# Changes to a minibinder against a helix-turn-helix regulator

This site mixes exposed nonpolar side chains with glutamates and lysines along a long helix, next to a patch of shorter helices and loops. A binder has to shield the nonpolar surface from water while accommodating the charges beside it. The target is a helix-turn-helix transcriptional regulator from the Patescibacteria group, possibly a single domain of it. All structures and binding outcomes here are computed, not measured in the laboratory.

Target sequence: MQTQLSLGQKIRYARRSLGMSQKELGEMLNLSDKAVSAYEVGRAVPPIETLKDISKFTSKPMSYFINESTKTEQTIAEKIASIEEELRQIKEMLSNQENS

Starting minibinder: DEEEEEAERKLAIYRVQKSVLDEIQEELEELRKALKANAEDETEDEKKERDEILKKIDKLLEKAKDVVKEAEKVVAKIAKKRAKKLEKVVKKN

Backbone model:
């Protein structure tokens, strides 16, 4: 069952799934453990470059992180996730074309 | 107050969403440009397939622009609400 998760909760869960402490993730991001904690509890929103690094290190697509829980934000986030998937499919089509 | 904190959170989420959408649009524009530049010595089937991909890119660009507009409507409502709240405070003082 998928519950409604905030951006901070998604960062926390992604970090925990890899067995990392907040300090360890902070070291990978060149951030303090307090900065990571602030992101995870929702006191701050990470800049896009930091979120890209989190996405990379946790192997979660950006759409995983930007799908927010409010109704309006959920609708927008769902549309962004769809757009990201369509972009991935276009890239896959272009890669297959080059191989033929 | 709680309303202001919620407003700031929504604005922060918008900034992230806008940035992601801007990157997607930029990448789609680059793919479109590259695809149009590589039209030499293609078979009719290859040209048809490339044209279908170009249509998908154009459609997706429009979709991304529409989502940005939708997100901006949310932000505009927040700005309007804050302006009215500030107006009431000024009149009170």

The 93-residue binder meets the site with two helices. Each step is made on the best design so far and compared with it. Residues belong to the binder unless marked as the target's.

## V20G/L35F/I53E/L60E

These changes are predicted to be very harmful and are dropped. No reliable pose emerges, so only the old contacts are known: V20 with target M62, L35 with target L94, I53 with target M93 and L94, and L60 with target I83, E86 and L87. Putting two glutamates against largely nonpolar surface is a plausible cause.

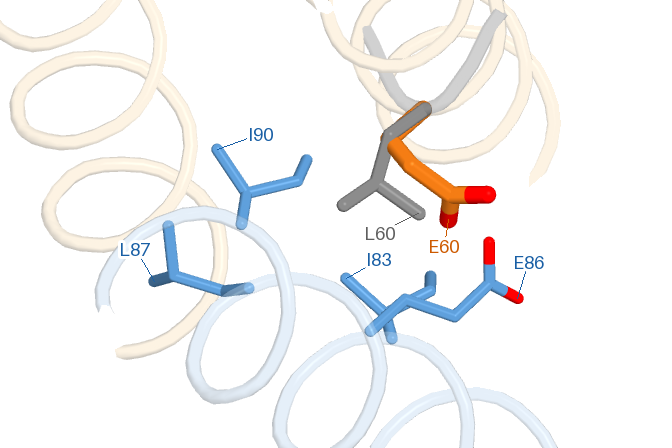
L60E, overlaid on the earlier pose, near target I83, E86, L87 and I90, with the old side chain gray, the new one orange and target residues blue. Throughout, dashed lines are the polar contacts of just the one model drawn; the discussion ignores those that don't recur across predictions.

## R50K/L60M/E70Q

Predicted affinity is lower, and the starting design stays. On helix 2, M60 reaches target I90 but leaves target I83. Q70 reduces a salt bridge with target K79 to a hydrogen bond, while K50 makes no lasting contact. Either of the first two shifts could account for the decline.

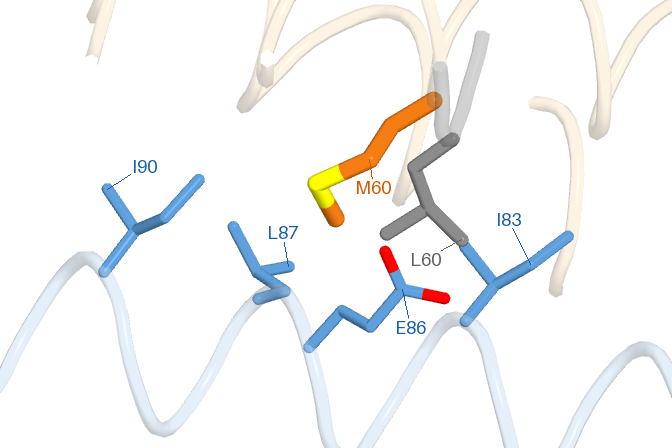
L60M with target I83, E86, L87 and I90.

## S19Y/L31K/E49Y/K56Q

Predicted binding is essentially unchanged, and the set is not adopted. Y19 moves from target I48 to target K52 and M62, and Y49 adds contacts around target M93, which Q56 gives up. K31 still lies against target L94, presumably through its long aliphatic stem. Gains and losses may cancel.

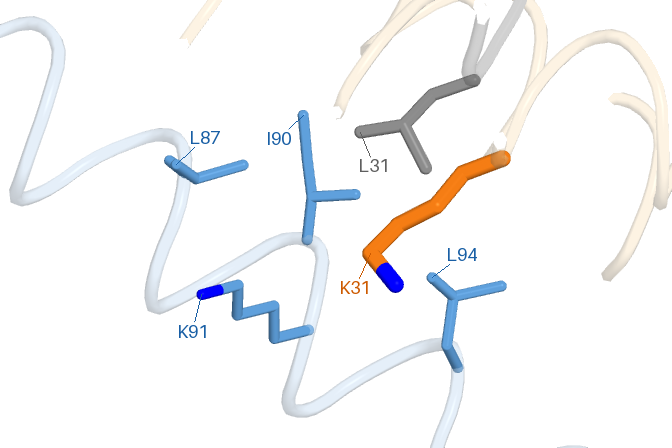
L31K with target L87, I90, K91 and L94.

## I13Q/S19T/L60M

This variant comes out behind in the prediction and is discarded. The pose shifts, Q13 loses target E68 and E73, and T19 loses target I48. M60 again exchanges target I83 for I90, which suggests that flexible methionine fills this space differently from branched leucine.

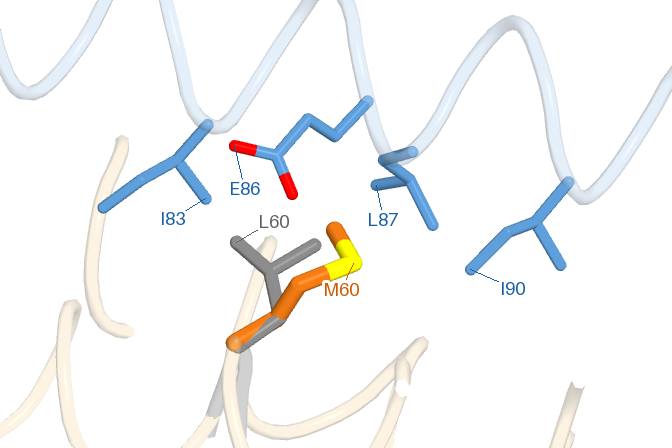
L60M with target I83, E86, L87 and I90, the old binder overlaid on the new pose.

## I13L/Q17L/E49S/L60A

Predicted binding is reduced, so the starting design remains. L13 has no persistent partner, L17 keeps target I80 but not I76, and S49 only grazes target Q97. A60 hardly reaches the target helix, probably leaving a gap where leucine sat.

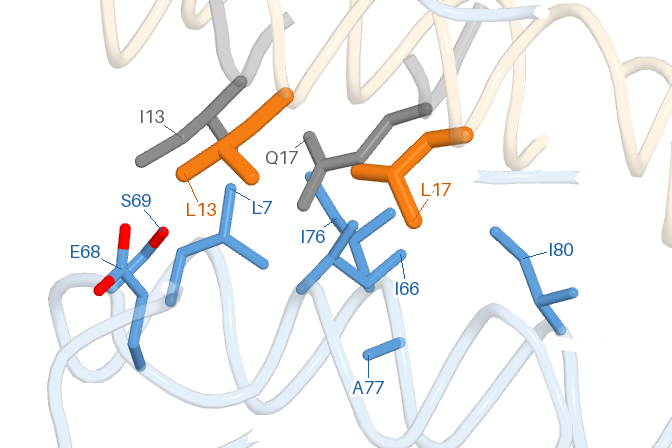
Q17L and I13L near target L7, I66, E68, I76 and I80.

## Q17D/E70M/A71V/K77Q

These changes are predicted to be helpful, and the variant becomes the best design so far. On helix 1, Q17 lay against target I76 and I80. D17 keeps the latter and hydrogen-bonds to the backbone of target M62 and S63 and to the serine side chain. A short carboxylate is well suited to accepting such bonds at the start of a helix.

On helix 2, M70 gives up the salt bridge but lies across target T75, I76 and K79. V71 firms up a marginal contact with target I76, and Q77 stays out of the interface. I13 also settles against target L51, M62, S63 and I66. No single change can be credited.

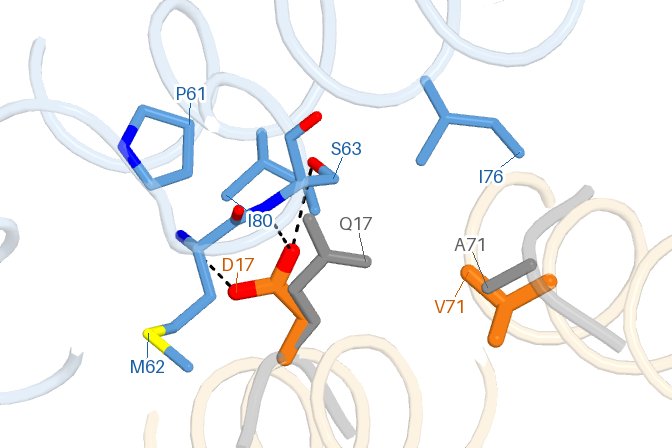
Q17D and A71V with target P61, M62, S63, I76 and I80, the old binder overlaid on the new pose.

## I13Q/V16F/E49D

The set is predicted to be harmless but brings no gain and is not kept. The pose shifts: Q13 leaves the patch around target M62 and only brushes target L5, while F16 trades target K52 and M62 for target Y13. D49 stays marginal. A new salt bridge from R9 to target E73 may help offset the losses.

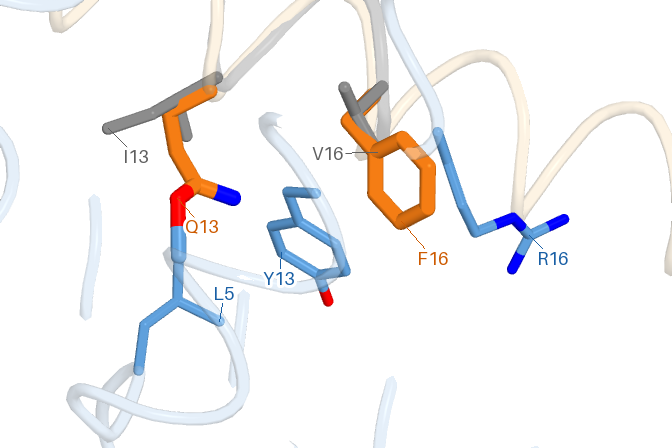
I13Q and V16F with target L5, Y13 and R16, the old binder overlaid on the new pose.

## L21V/E49D/L60E/A64H

Predicted affinity is far lower, and the changes are dropped. In a shifted pose, E60 loses target I83 and L87 and sits close to the like charge of target E86, a likely source of repulsion. V21 retains target I80, while D49 and H64 make only glancing contact.

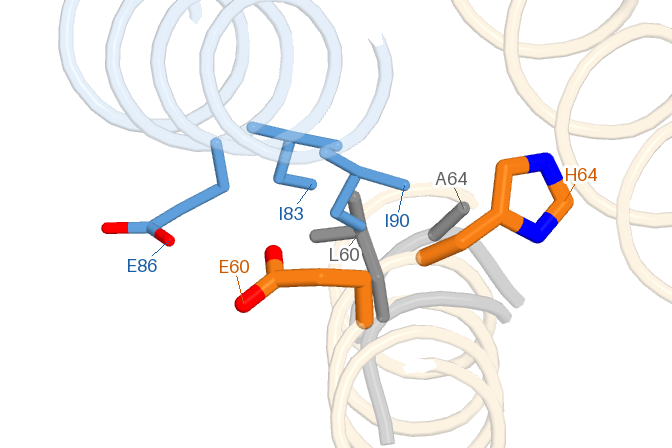
L60E and A64H with target I83, E86 and I90, the old binder overlaid on the new pose.

## A12F/I24E/V71Y

The variant comes out behind in the prediction and is set aside. I24 covered target I83 and L87, whereas E24 loses the former and brings its charge near target E84. The bulkier Y71 scarcely meets target I76, and F12 keeps target I48. Charge repulsion and poorer packing may both contribute.

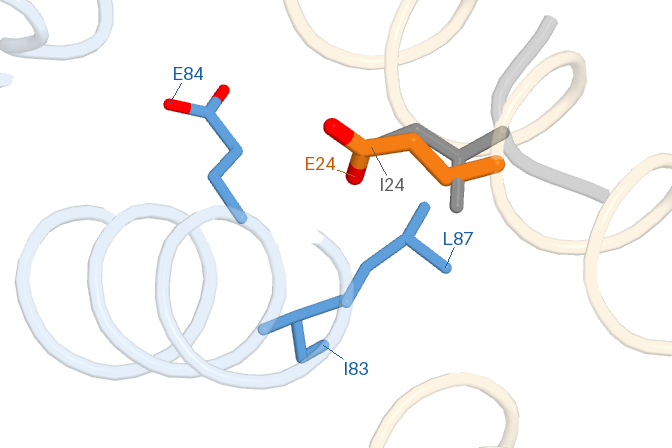
I24E with target I83, E84 and L87.

## E6Y/R9L/I53M/M70L

Predicted binding is reduced, and none of these changes is kept. Y6 gains target L7, M53 adds target I90, and L70 swaps target T75 for T72. L9 meets target I48 and L51 but cannot make arginine's hydrogen bond to the backbone of target P46. That loss, along with I13 leaving target L51, may outweigh the added nonpolar contact.

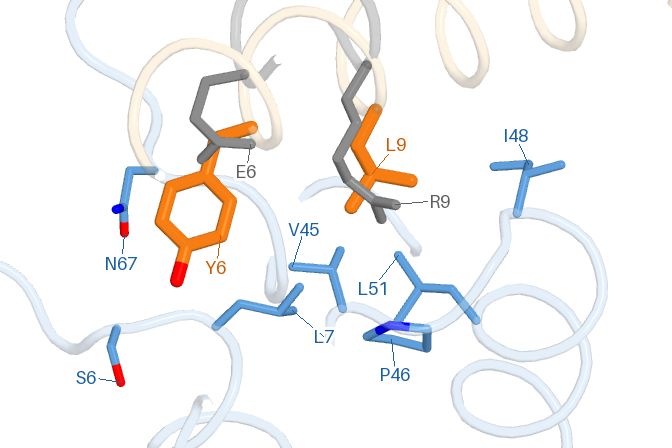
R9L and E6Y near target L7, V45, P46, I48, L51 and N67.

## L21F/R50E/I53V

These changes are predicted to be harmful and are discarded. The shorter V53 keeps target L94 but no longer reaches M93. F21 extends from target I80 to I83, and E50, like the arginine it replaces, has no regular partner. Thinner packing at position 53 is one possible explanation.

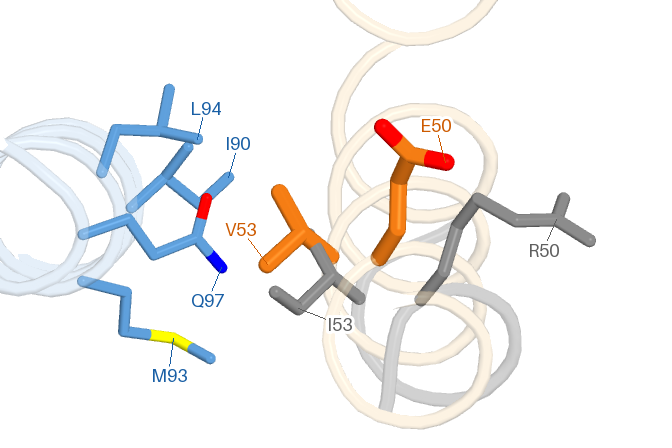
I53V and R50E with target I90, M93, L94 and Q97.

## R9K/I24T/L35N

Predicted affinity is lower, so the best design so far stands. K9 loses the hydrogen bond to target P46, T24 keeps target L87 but not I83, and N35 largely withdraws from target L94. The two polar replacements probably cover the target's nonpolar stripe less well.

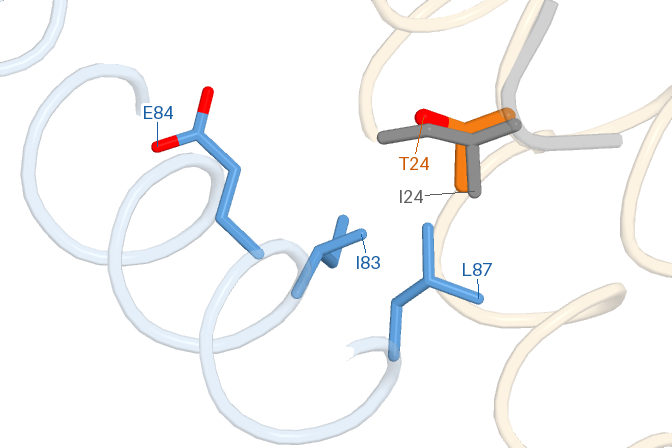
I24T with target I83, E84 and L87.

## D17N/L28G/R50P/I53V

This set comes out behind in the prediction and is not carried forward. The pose shifts, and neutral N17 bonds to target Y13 instead of target M62 and S63. G28 loses target L87, V53 again loses target M93, and P50 makes no contact. Glycine and proline may also destabilize the binder's helices.

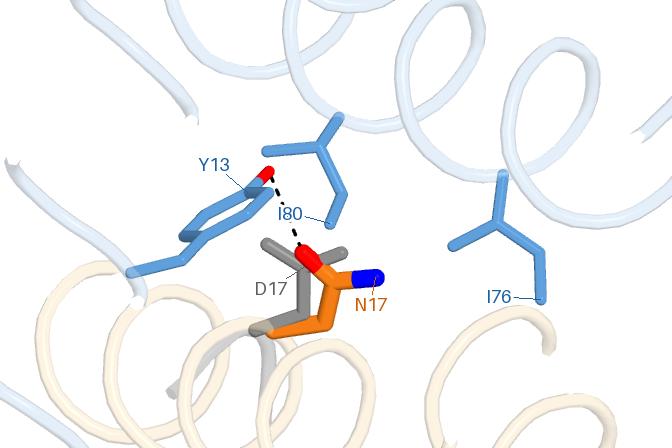
D17N with target Y13, I76 and I80, the old binder overlaid on the new pose.

## L31I/E49H/M70Q

Predicted binding is reduced, and the changes are dropped. Q70 hydrogen-bonds to target K79 and keeps I76, but no longer covers target T75. I31 retains target L94, and H49 gains target M93 and Q97. The decline may reflect a preference for methionine's long nonpolar chain at position 70.

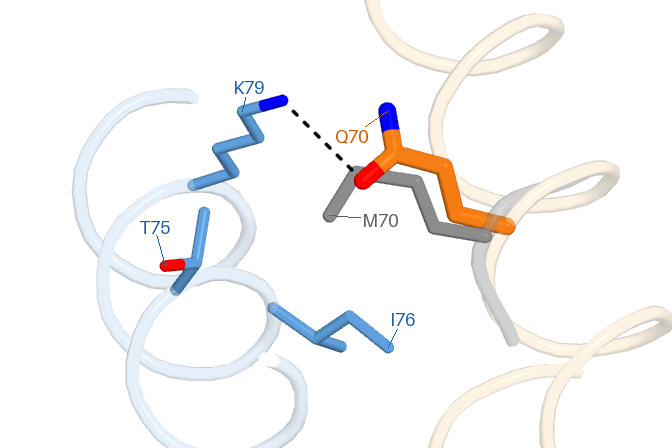
M70Q with target T75, I76 and K79.

## R9V/I24M/L60Y/V67W

The combination is predicted to be very harmful and is discarded. The model finds no dependable pose. I24, L60 and V67 all met target I83, so methionine and two large rings may crowd that spot. V9 also lacks a side chain able to hydrogen-bond to target P46.

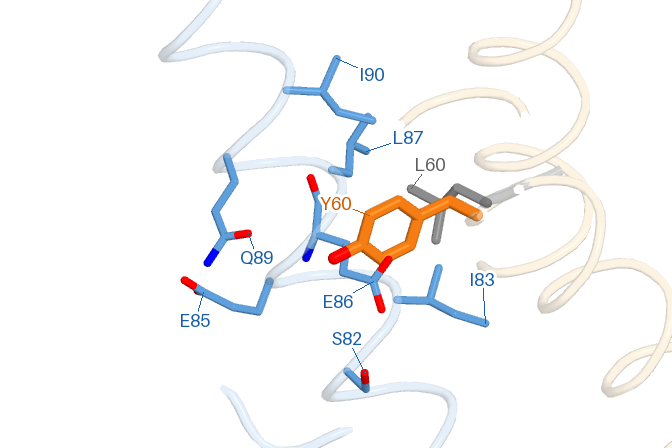
L60Y, overlaid on the earlier pose, near target I83, E86, L87 and I90.

## K10M/D17I/E27Q/L60Y

Predicted affinity is much lower, and the set is not kept. Again the pose is too uncertain to give contacts. The changes remove the groups that linked K10 to target E73, D17 to target M62 and S63, and E27 to target K91. Those polar losses, tyrosine's bulk at position 60, or both may be responsible.

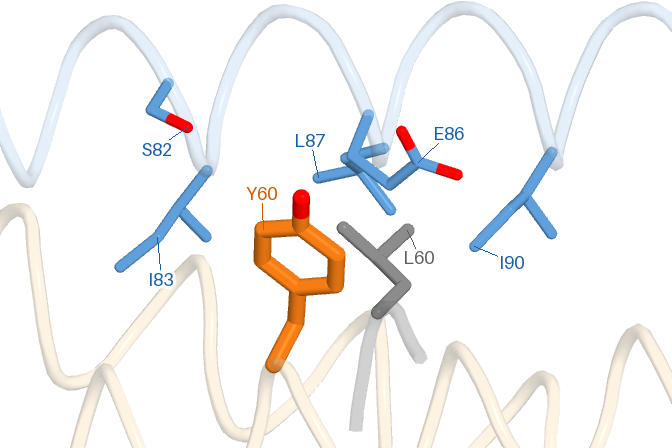
L60Y near target S82, I83, E86, L87 and I90.

## Y14F/E49R/R50Y

Predicted binding is improved, and this variant becomes the best design so far. F14 keeps tyrosine's contacts with target I66 and I76 and adds target S63 and E73, perhaps fitting more closely without the hydroxyl. At the other end of the interface, R49 turns a glancing contact with target Q97 into a firm one. Y50 lies against the same glutamine and hydrogen-bonds to it, where arginine had no lasting contact. Either end could supply the gain.

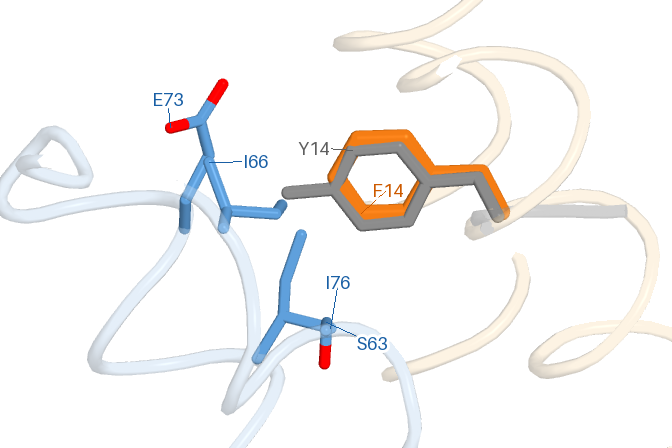
Y14F with target S63, I66, E73 and I76.

## D17N/V20R/I53L/L60M

The variant comes out far behind in the prediction and is dropped. The pose shifts, and N17 again lacks the bonds to target M62 and S63. L53 only skims target M93 and L94, and M60 once more leaves target I83. A new salt bridge from R20 to target E84 apparently does not compensate.

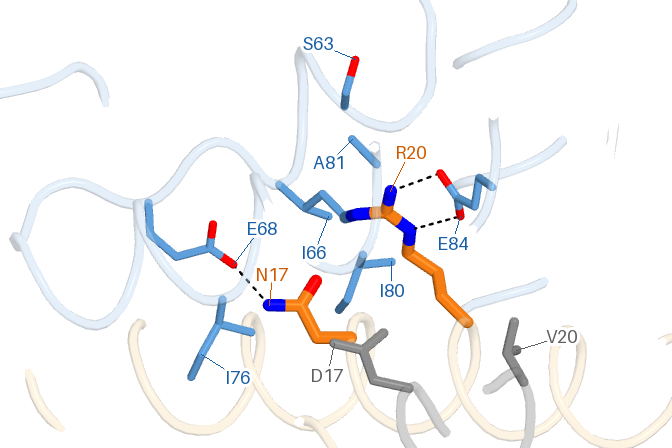
D17N and V20R near target S63, I66, I76, I80 and E84.

## A12S/I13V/R49E/L60N

Predicted binding is sharply reduced, and the changes are not adopted. N60 loses target I83 and L87, while nearby K63 loses its salt bridge to target E86. V13 falls short of target L51, S12 keeps target I48, and E49 hydrogen-bonds to target Q97. A polar amide probably disrupts the central packing.

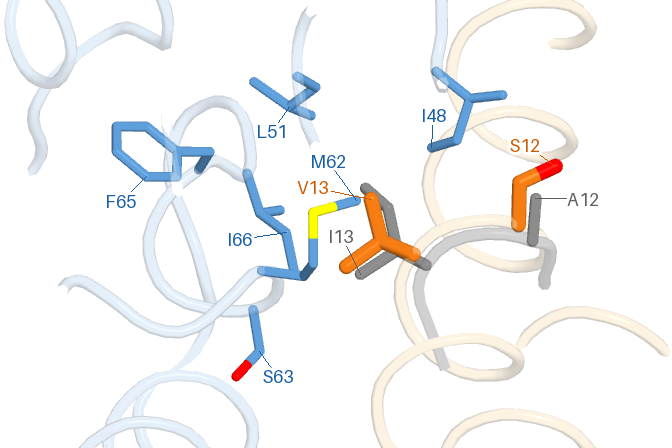
I13V and A12S with target I48, L51, M62, S63 and I66.

## The resulting design

The best design overall carries Y14F/Q17D/E49R/R50Y/E70M/A71V/K77Q. Its interface is modelled with confidence, and its predicted affinity is far higher than that of the starting design.

Final sequence: DEEEEEAERKLAIFRVDKSVLDEIQEELEELRKALKANAEDETEDEKKRYDEILKKIDKLLEKAKDVVKMVEKVVAQIAKKRAKKLEKVVKKN

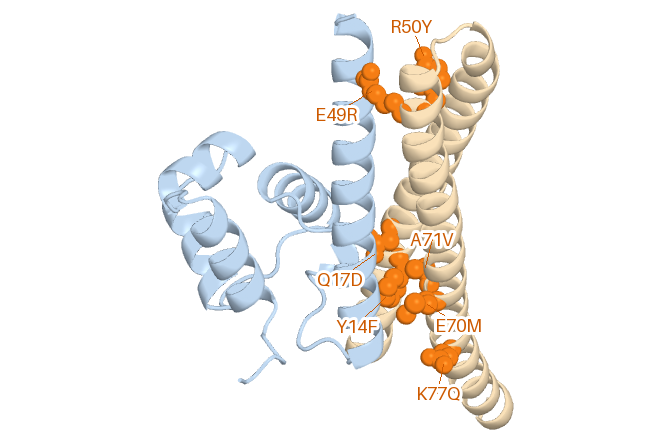
The final complex, with the target pale blue, the binder pale orange and side chains that differ from the start as orange spheres.

## What the predictions favor

No change is tested alone, so these preferences are inferences. The predictions favor aliphatic side chains along the target stripe of I76, I80, I83, L87, I90 and L94, supplied by binder L21, I24, L28, L35, I53, I57, L60, V67, M70 and V71. Leucine at position 60 is the most consistent preference: every variant with a smaller, larger, more flexible, polar or charged residue there is predicted to bind less well. The same holds for every variant that replaces I24 or I53.

At the neighboring patch, the predictions favor D17 as a hydrogen-bond acceptor for target M62 and S63, with nonpolar I13 and F14 beside it and R9 reaching the backbone of target P46. Along the edges, K10, E27 and K63 pair with target E73, K91 and E86, while R49 and Y50 cover target Q97. The changes to avoid are acidic residues facing target E84 or E86, large rings at position 60, and short or polar side chains that uncover the nonpolar stripe.